The target is a putative pre-16S rRNA nuclease from Gammaproteobacteria.

Target sequence: MPEAADRTLLGFDLGTHRIGVAIGQELTQSARPLTTIQRKNRQADWQQIETLLQEWGAEAAVVGIPLQQDGSEQEMSRLSRKFSNQLRGRFNLTVYEVDERLTSVEAESIIRNNRGQRRSMEERDIDAIAATRILQSWFNL

Starting minibinder: DEDEENKRLIERLFKEMKESKDPDERYELMQIVIKIAMKTDLSDKEFKKLLKEFQKVKREYKKAKKEEEKKKELKQ

Backbone model:
């Protein structure tokens, strides 16, 4: 039997007030939106994150790193790397990091283009879609 | 409708997986189930159930392969 990659992964987009979450599967090399977590006092709701990891059987995670256009670090970059380390330490989880510079533009463009159509994508879905693009970018490497 | 056909196919394959006693066959059936599920509009409850079963079947498959390799080493 070939040792095919078949892990279930969560993707995370860490924002100041919200964390976007996506789910993906290595069998299909594809991701889909899952949910959005609210941050209280700029702190992650670790109980909700643990529940998601357990309920969905996640075997690894991908975290987006929001670099500036020139590739330099910013405060959210550091916070995202800290979040990655917290996932690793709290849950003994394999975590990969992905450069966000290319993914968030597509999510925003989709939302802007759909506003005149009166349907389907709500603005709160932006975070889950961004997490989807992050996870999909990792699959595409 | 394609989604309903996919749901029915998932149900058949899942039943066949549950009835099989062969870890290789169980794992192969669940891989097919997951591939279909990823492109099907399932409820969160249904999708979670399939993913958790896949994890369980994958663990059973790996355990069976380890036991198989151990037996081959002992026959040397």
């Amino acid at each position: 039997m070939p040792e095919a990659a078949d892990r279930t992964l969560l993707g995370f987009d860490l924002g100041t007030h919200r964390i976007g979450v996506a789910i993906g599967q290595e069998l299909t090399q594809s991701a889909r939106p899952l949910t959005t977590i609210q941050r209280k006092n700029r702190q992650a709701d670790w109980q909700q994150i643990e529940t998601l990891l357990q309920e969905w059987g996640a075997e690894a995670a991908v975290v987006g790193i929001p670099l500036q256009q020139d590739g330099s670090e910013q405060e959210m970059s550091r916070l995202s790397r800290k979040f990655s380390n917290q996932l690793r330490g709290r849950f003994n989880l394999t975590v990969y990091e992905v450069d966000e510079r290319l993914t968030s533009v597509e999510a925003e463009s989709i939302i802007r283009n759909n506003r005149g159509q009166r349907r389907s994508m709500e603005e709160r879905d932006i975070d889950a879609i961004a997490a989807t693009r992050i996870l999909q970018s990792w699959f595409n490497l | 409708d394609e989604d309903e056909e996919n749901k029915r196919l998932i149900e058949r394959l899942f039943k066949e997986m549950k009835e099989s006693k062969d870890p290789d066959e169980r794992y192969e059936l669940m891989q097919i189930v997951i591939k279909i599920a990823m492109k099907t509009d399932l409820s969160d409850k249904e999708f979670k159930k399939l993913l958790k079963e896949f994890q369980k079947v994958k663990r059973e498959y790996k355990k069976a392969k380890k036991e198989e390799e151990k037996k081959k080493e002992l026959k040397q």

Every structure and outcome here comes from prediction, and no binding was measured.

## Mutant 1: positions 47, 51 and 54

Phe47Leu + Leu51Met + Phe54Glu was strongly disfavored by the calculation relative to the starting binder, which remained the template for further swaps. The original side chains had covered the target's Arg32, Trp56, Asp6 and Leu27, but the mutant could not be placed reliably. Losing two aromatic rings and bringing a negative charge near Asp6 may both have hurt.

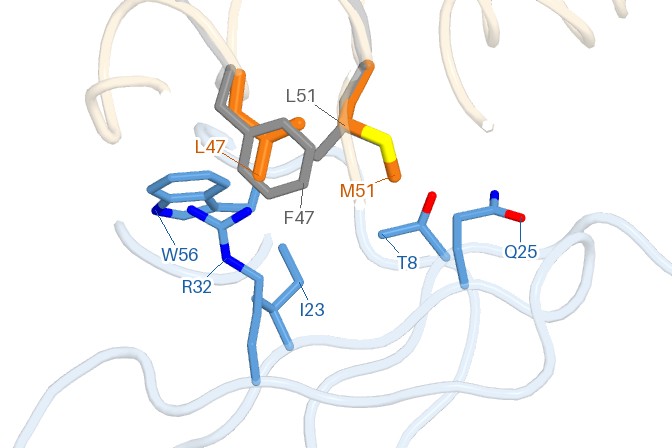
Leu51Met and Phe47Leu overlaid on the earlier pose near target Ile23, Arg32 and Trp56, with old side chains gray, new ones orange and target residues blue. The close-ups each come from a single predicted structure, whose polar contacts are dashed; the text follows the consensus of the predictions, so the two can differ.

## Mutant 2: positions 31 and 44

The calculation disfavored Gln31Tyr + Asp44Met. Tyr31 kept the contact with target Leu27 and added Met1 and Thr28, while Met44 reached target Leu34 as well as Trp56. However, the binder's Ile34 and Lys35 left Leu27, so the larger side chains may have displaced existing packing.

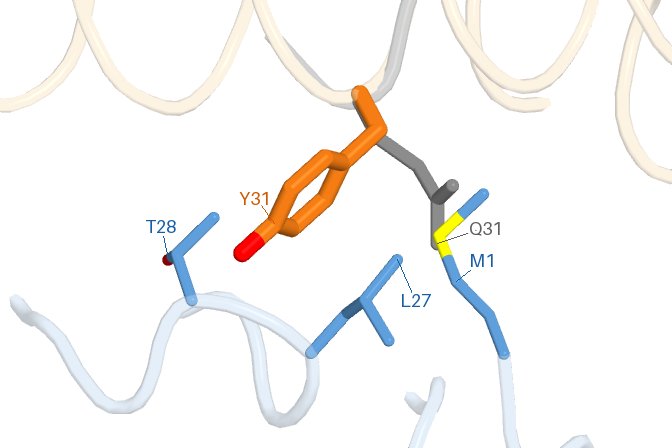
Gln31Tyr near target Met1, Leu27 and Thr28, with the old binder overlaid on the new pose.

## Mutant 3: positions 31, 34 and 48

Gln31Phe + Ile34Asn + Lys48Val was heavily disfavored and gave no trustworthy pose. In the template, Gln31 and Ile34 had rested on target Leu27, and Lys48 had formed a salt bridge with target Glu55. Valine cannot supply that charge and asparagine suits a leucine surface poorly, though no swap could be blamed individually.

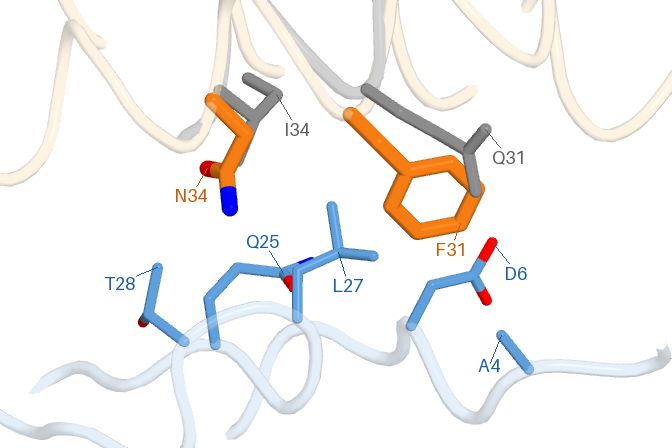
Gln31Phe and Ile34Asn overlaid on the earlier pose near target Gln25, Leu27 and Thr28.

## Mutant 4: positions 41 and 58

Asp41Asn + Lys58Arg was favored by the calculation and became the template. Loop residue 41, previously without a steady contact, now grazed target Gln117. Arg58 kept the lysine's salt bridges to target Asp6 and Glu59, an acidic pair suited to either cation. Elsewhere, the binder's Met38 traded target Gln25 for Ser30 and Ala31, and its Leu42 backbone bonded to target Arg32. The gain may have come from this resettling.

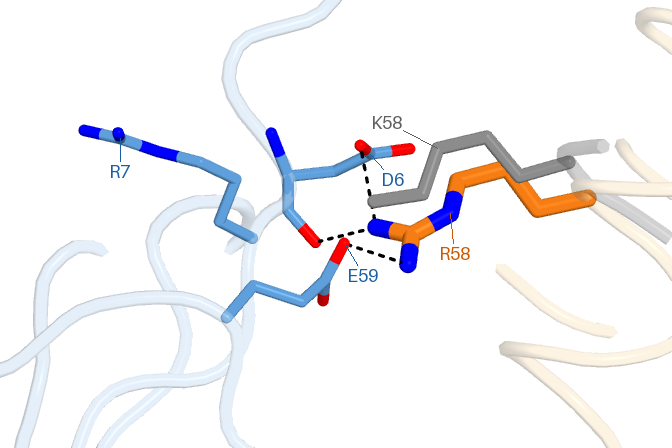
Lys58Arg beside target Asp6, Arg7 and Glu59.

## Mutant 5: positions 47 and 54

With Phe47His + Phe54Tyr, the calculation favored the template over the mutant. His47 gained a hydrogen bond to target Arg32 but lost the phenylalanine's contact with Ile23, and the ring at 54 moved from target Asp6 to Leu27. A smaller, more polar ring may fit poorly between the target's hydrophobic Ile23 and Trp56.

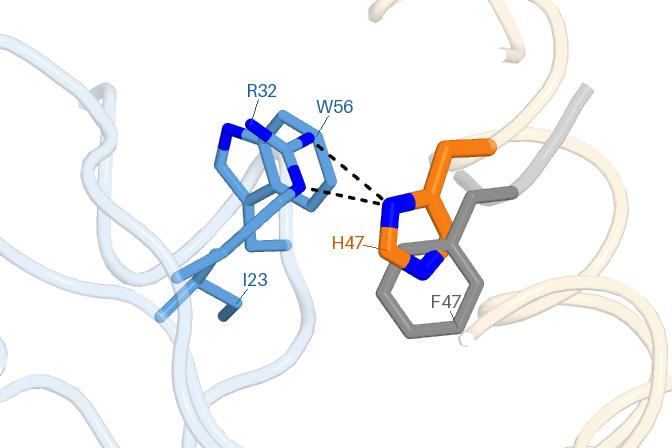
Phe47His among target Ile23, Arg32 and Trp56.

## Mutant 6: position 55

Gln55Tyr was neither favored nor disfavored, so the template stayed. Like glutamine, tyrosine hydrogen-bonded to target Thr8 and the backbone of Trp56 and Gly57. Either long polar side chain could apparently serve here.

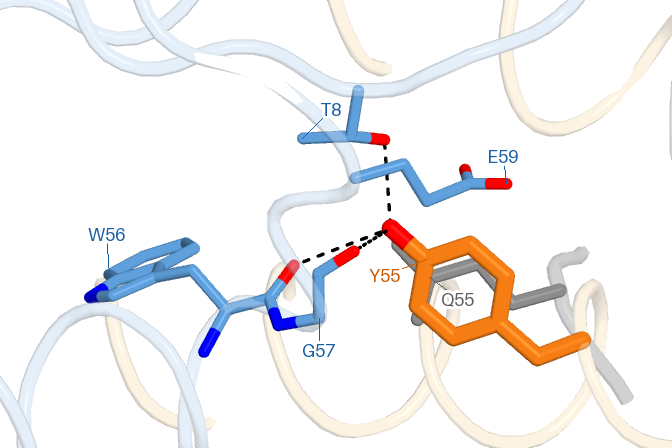
Gln55Tyr near target Thr8, Trp56, Gly57 and Glu59.

## Mutant 7: positions 38, 51 and 62

The calculation favored Met38Tyr + Leu51Val + Lys62Arg, and all three were carried forward. Met38 had touched target Thr28, Ser30 and Ala31. Tyr38 spread across the strand residues Ile23 to Gln25 and Ser30 to Arg32, hydrogen-bonding to the backbone of Gly24 and Gln25.

Position 51 exchanged target Thr8 and Ile23 for Trp56, and Arg62 made a salt bridge with target Asp6 where lysine had made no steady contact. A broad ring with a hydroxyl plausibly suits the strand surface, but the three swaps were never separated.

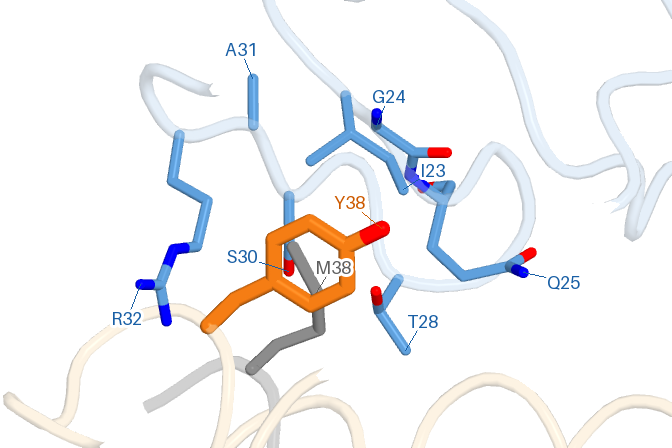
Met38Tyr against target Ile23 to Gln25, Thr28 and Ser30 to Arg32.

## Mutant 8: position 54

On its own, Phe54Tyr was favored, giving a new template. The ring stayed on target Gln25 and added packing and a hydrogen bond with Asp6, probably the source of the gain. The binder's Arg58 and Arg62 lost their salt bridges to Asp6, though Arg62 bonded to its backbone instead. Mutant 5 had carried this swap with His47 on an earlier template, a reminder that a disfavored combination can hide a useful change.

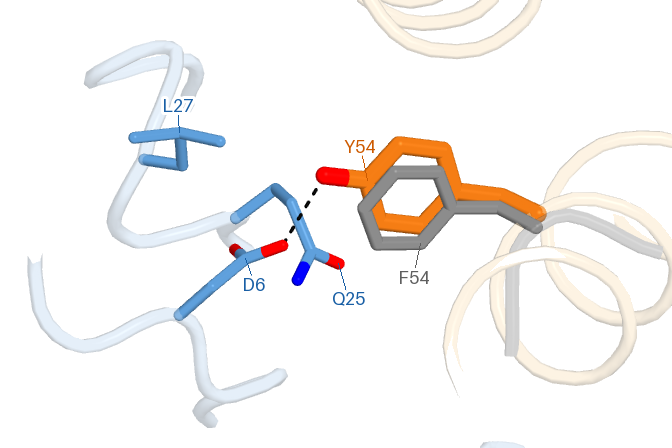
Phe54Tyr near target Asp6, Gln25 and Leu27.

## Mutant 9: positions 31 and 33

Gln31Lys + Val33Ile was disfavored by the calculation. Lys31 lay on target Leu27 as glutamine had, and position 33 still had no steady partner. The binder's Tyr54 and Arg62 lost contacts with target Asp6, but salt bridges appeared elsewhere, leaving no clear explanation.

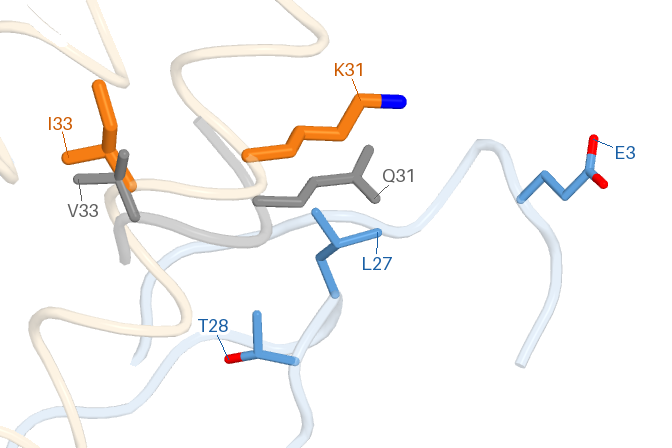
Gln31Lys and Val33Ile, shown with target Glu3, Leu27 and Thr28.

## Mutant 10: positions 12, 55 and 74

The calculation strongly disfavored Arg12Ile + Gln55Asn + Leu74Ile. Positions 12 and 74 had no lasting target contact before or after. Asn55, one methylene shorter than glutamine, kept the hydrogen bond to the target's Trp56 backbone but lost the one to Thr8.

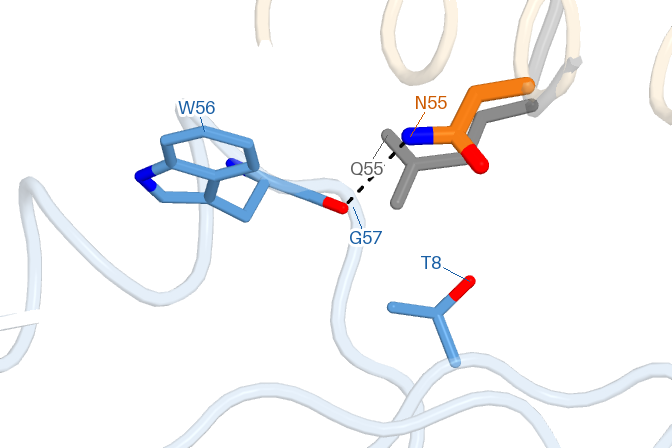
Gln55Asn near target Thr8, Trp56 and Gly57, with the old binder overlaid on the new pose.

## Mutant 11: position 55

Gln55Asn alone was strongly disfavored, showing that this swap was enough for a large drop. Both hydrogen bonds survived this time, yet the binder's Tyr38 and Phe47 left target Ile23, and its Lys52 released the backbone of target Glu55. Since the longer tyrosine had been tolerated earlier, reach is a plausible cause: asparagine may make these bonds only by shifting the binder.

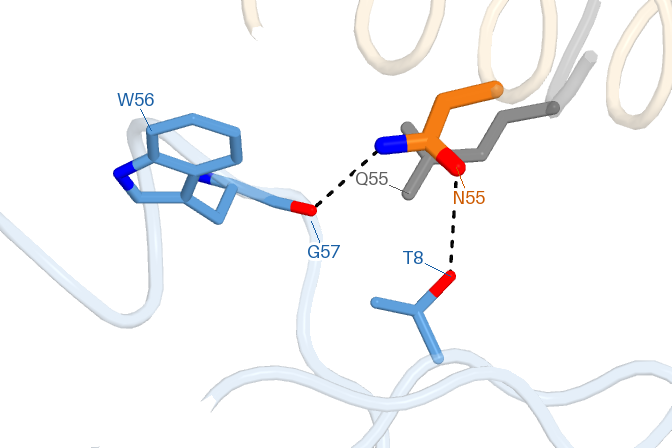
Gln55Asn beside target Thr8, Trp56 and Gly57.

## Mutant 12: positions 27 and 54

Tyr27Arg + Tyr54Leu was disfavored by a wide margin. Arg27 replaced a hydrogen bond to target Asp6 with a salt bridge, while Leu54 kept target Gln25 but lost Asp6. The binder's Arg58 also switched its salt bridge from target Glu59 to Asp6. Extra charge pairing at Asp6 apparently could not replace the two tyrosines.

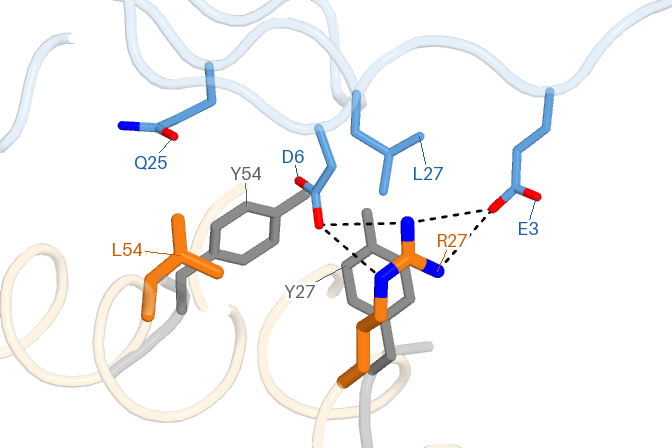
Tyr54Leu and Tyr27Arg near target Glu3, Asp6, Gln25 and Leu27.

## Mutant 13: positions 18 and 55

Lys18Glu + Gln55Asn was sharply disfavored. The charge reversal in the first helix involved no steady target contact. Asn55 missed target Thr8, and the binder's Tyr38 came away from target Ile23 and Ala31.

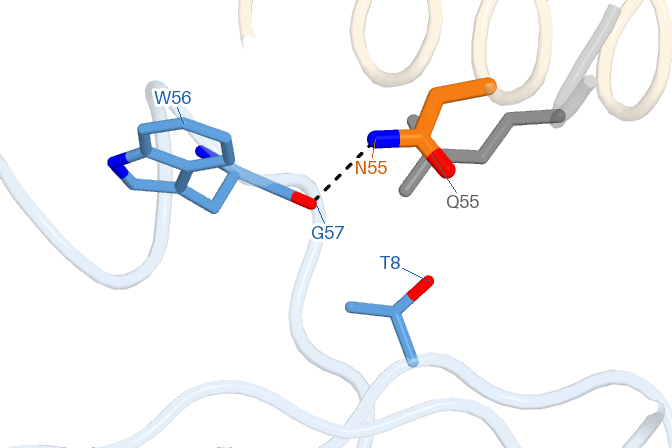
Gln55Asn with target Thr8, Trp56 and Gly57.

## Mutant 14: positions 55 and 63

The calculation weighed heavily against Gln55Asn + Lys63Val. Neither residue at 63 engaged the target. Asn55 held both hydrogen bonds, but the binder again lost its Tyr38 contact with target Ile23 and its Lys52 bond to target Glu55.

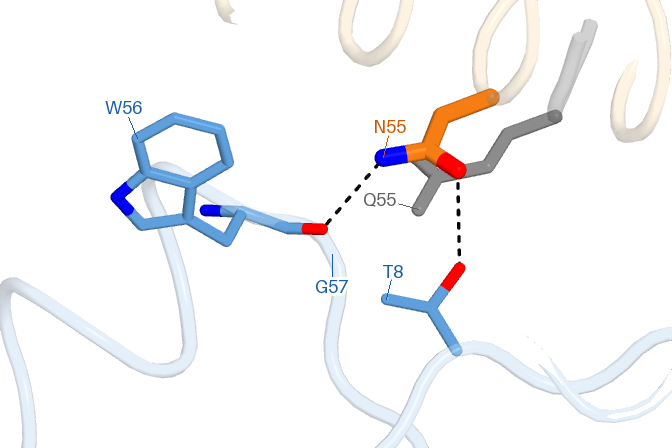
Gln55Asn next to target Thr8, Trp56 and Gly57.

## Mutant 15: positions 46 and 55

Glu46Thr + Gln55Asn was strongly disfavored too. Position 46 stayed out of steady contact, and Asn55 kept its bonds while the same neighboring contacts broke. Preserving a residue's own partners evidently did not preserve the wider fit.

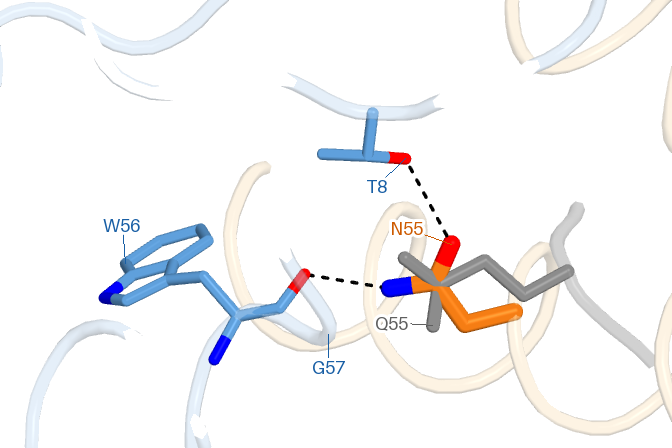
Gln55Asn facing target Thr8, Trp56 and Gly57.

## Mutant 16: positions 43, 55 and 63

For Ser43Asp + Gln55Asn + Lys63Val, the calculation greatly favored the template. Positions 43 and 63 had no steady partners, and Asn55 lost target Thr8. As in every Asn55 mutant, the binder's Tyr38 left target Ile23 and its Lys52 let go of target Glu55.

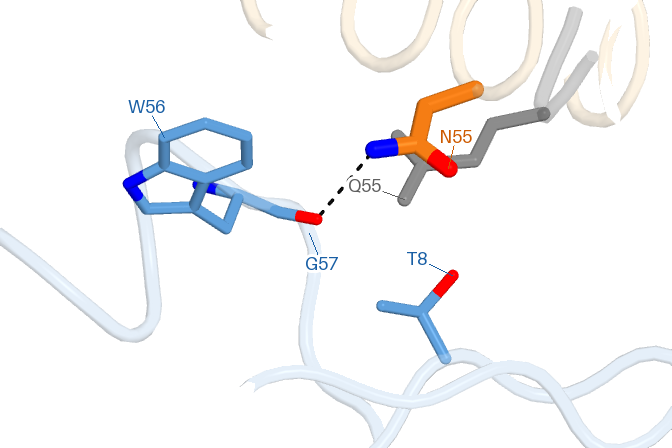
Gln55Asn close to target Thr8, Trp56 and Gly57.

## What the predictions favor

The best design was mutant 8, carrying Met38Tyr + Asp41Asn + Leu51Val + Phe54Tyr + Lys58Arg + Lys62Arg. The calculation favored it strongly over the start and placed it on the target with confidence.

Final sequence: DEDEENKRLIERLFKEMKESKDPDERYELMQIVIKIAYKTNLSDKEFKKLVKEYQKVRREYRKAKKEEEKKKELKQ

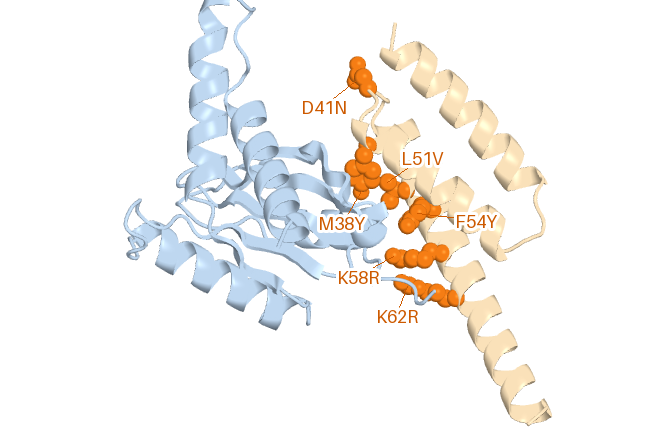
The final complex, with the target pale blue, the binder pale orange and side chains that differ from the start as orange spheres.

The predictions favored aromatic rings over the target's strands: binder Tyr38 across the surface from Ile23 to Arg32, and Phe47 against Ile23, Arg32 and Trp56. Binder Val51 and Lys48 also covered target Trp56, with the lysine's charge meeting Glu55, while Gln31 and Lys35 rested on target Leu27 and Thr28.

Along the target's acidic loops, the favored design offered hydrogen-bond donors and positive charge: Tyr27, Tyr54 and Arg62 to Asp6, Arg58 to Asp6 and Glu59, and Tyr61 to Glu3. Binder position 55 appeared to need a long polar side chain for target Thr8 and the Trp56 backbone.

The clearest swap to avoid was Gln55Asn. Combinations that replaced Phe47 or Gln31, or put a non-aromatic residue at 54, were also disfavored, although those swaps were never tested alone.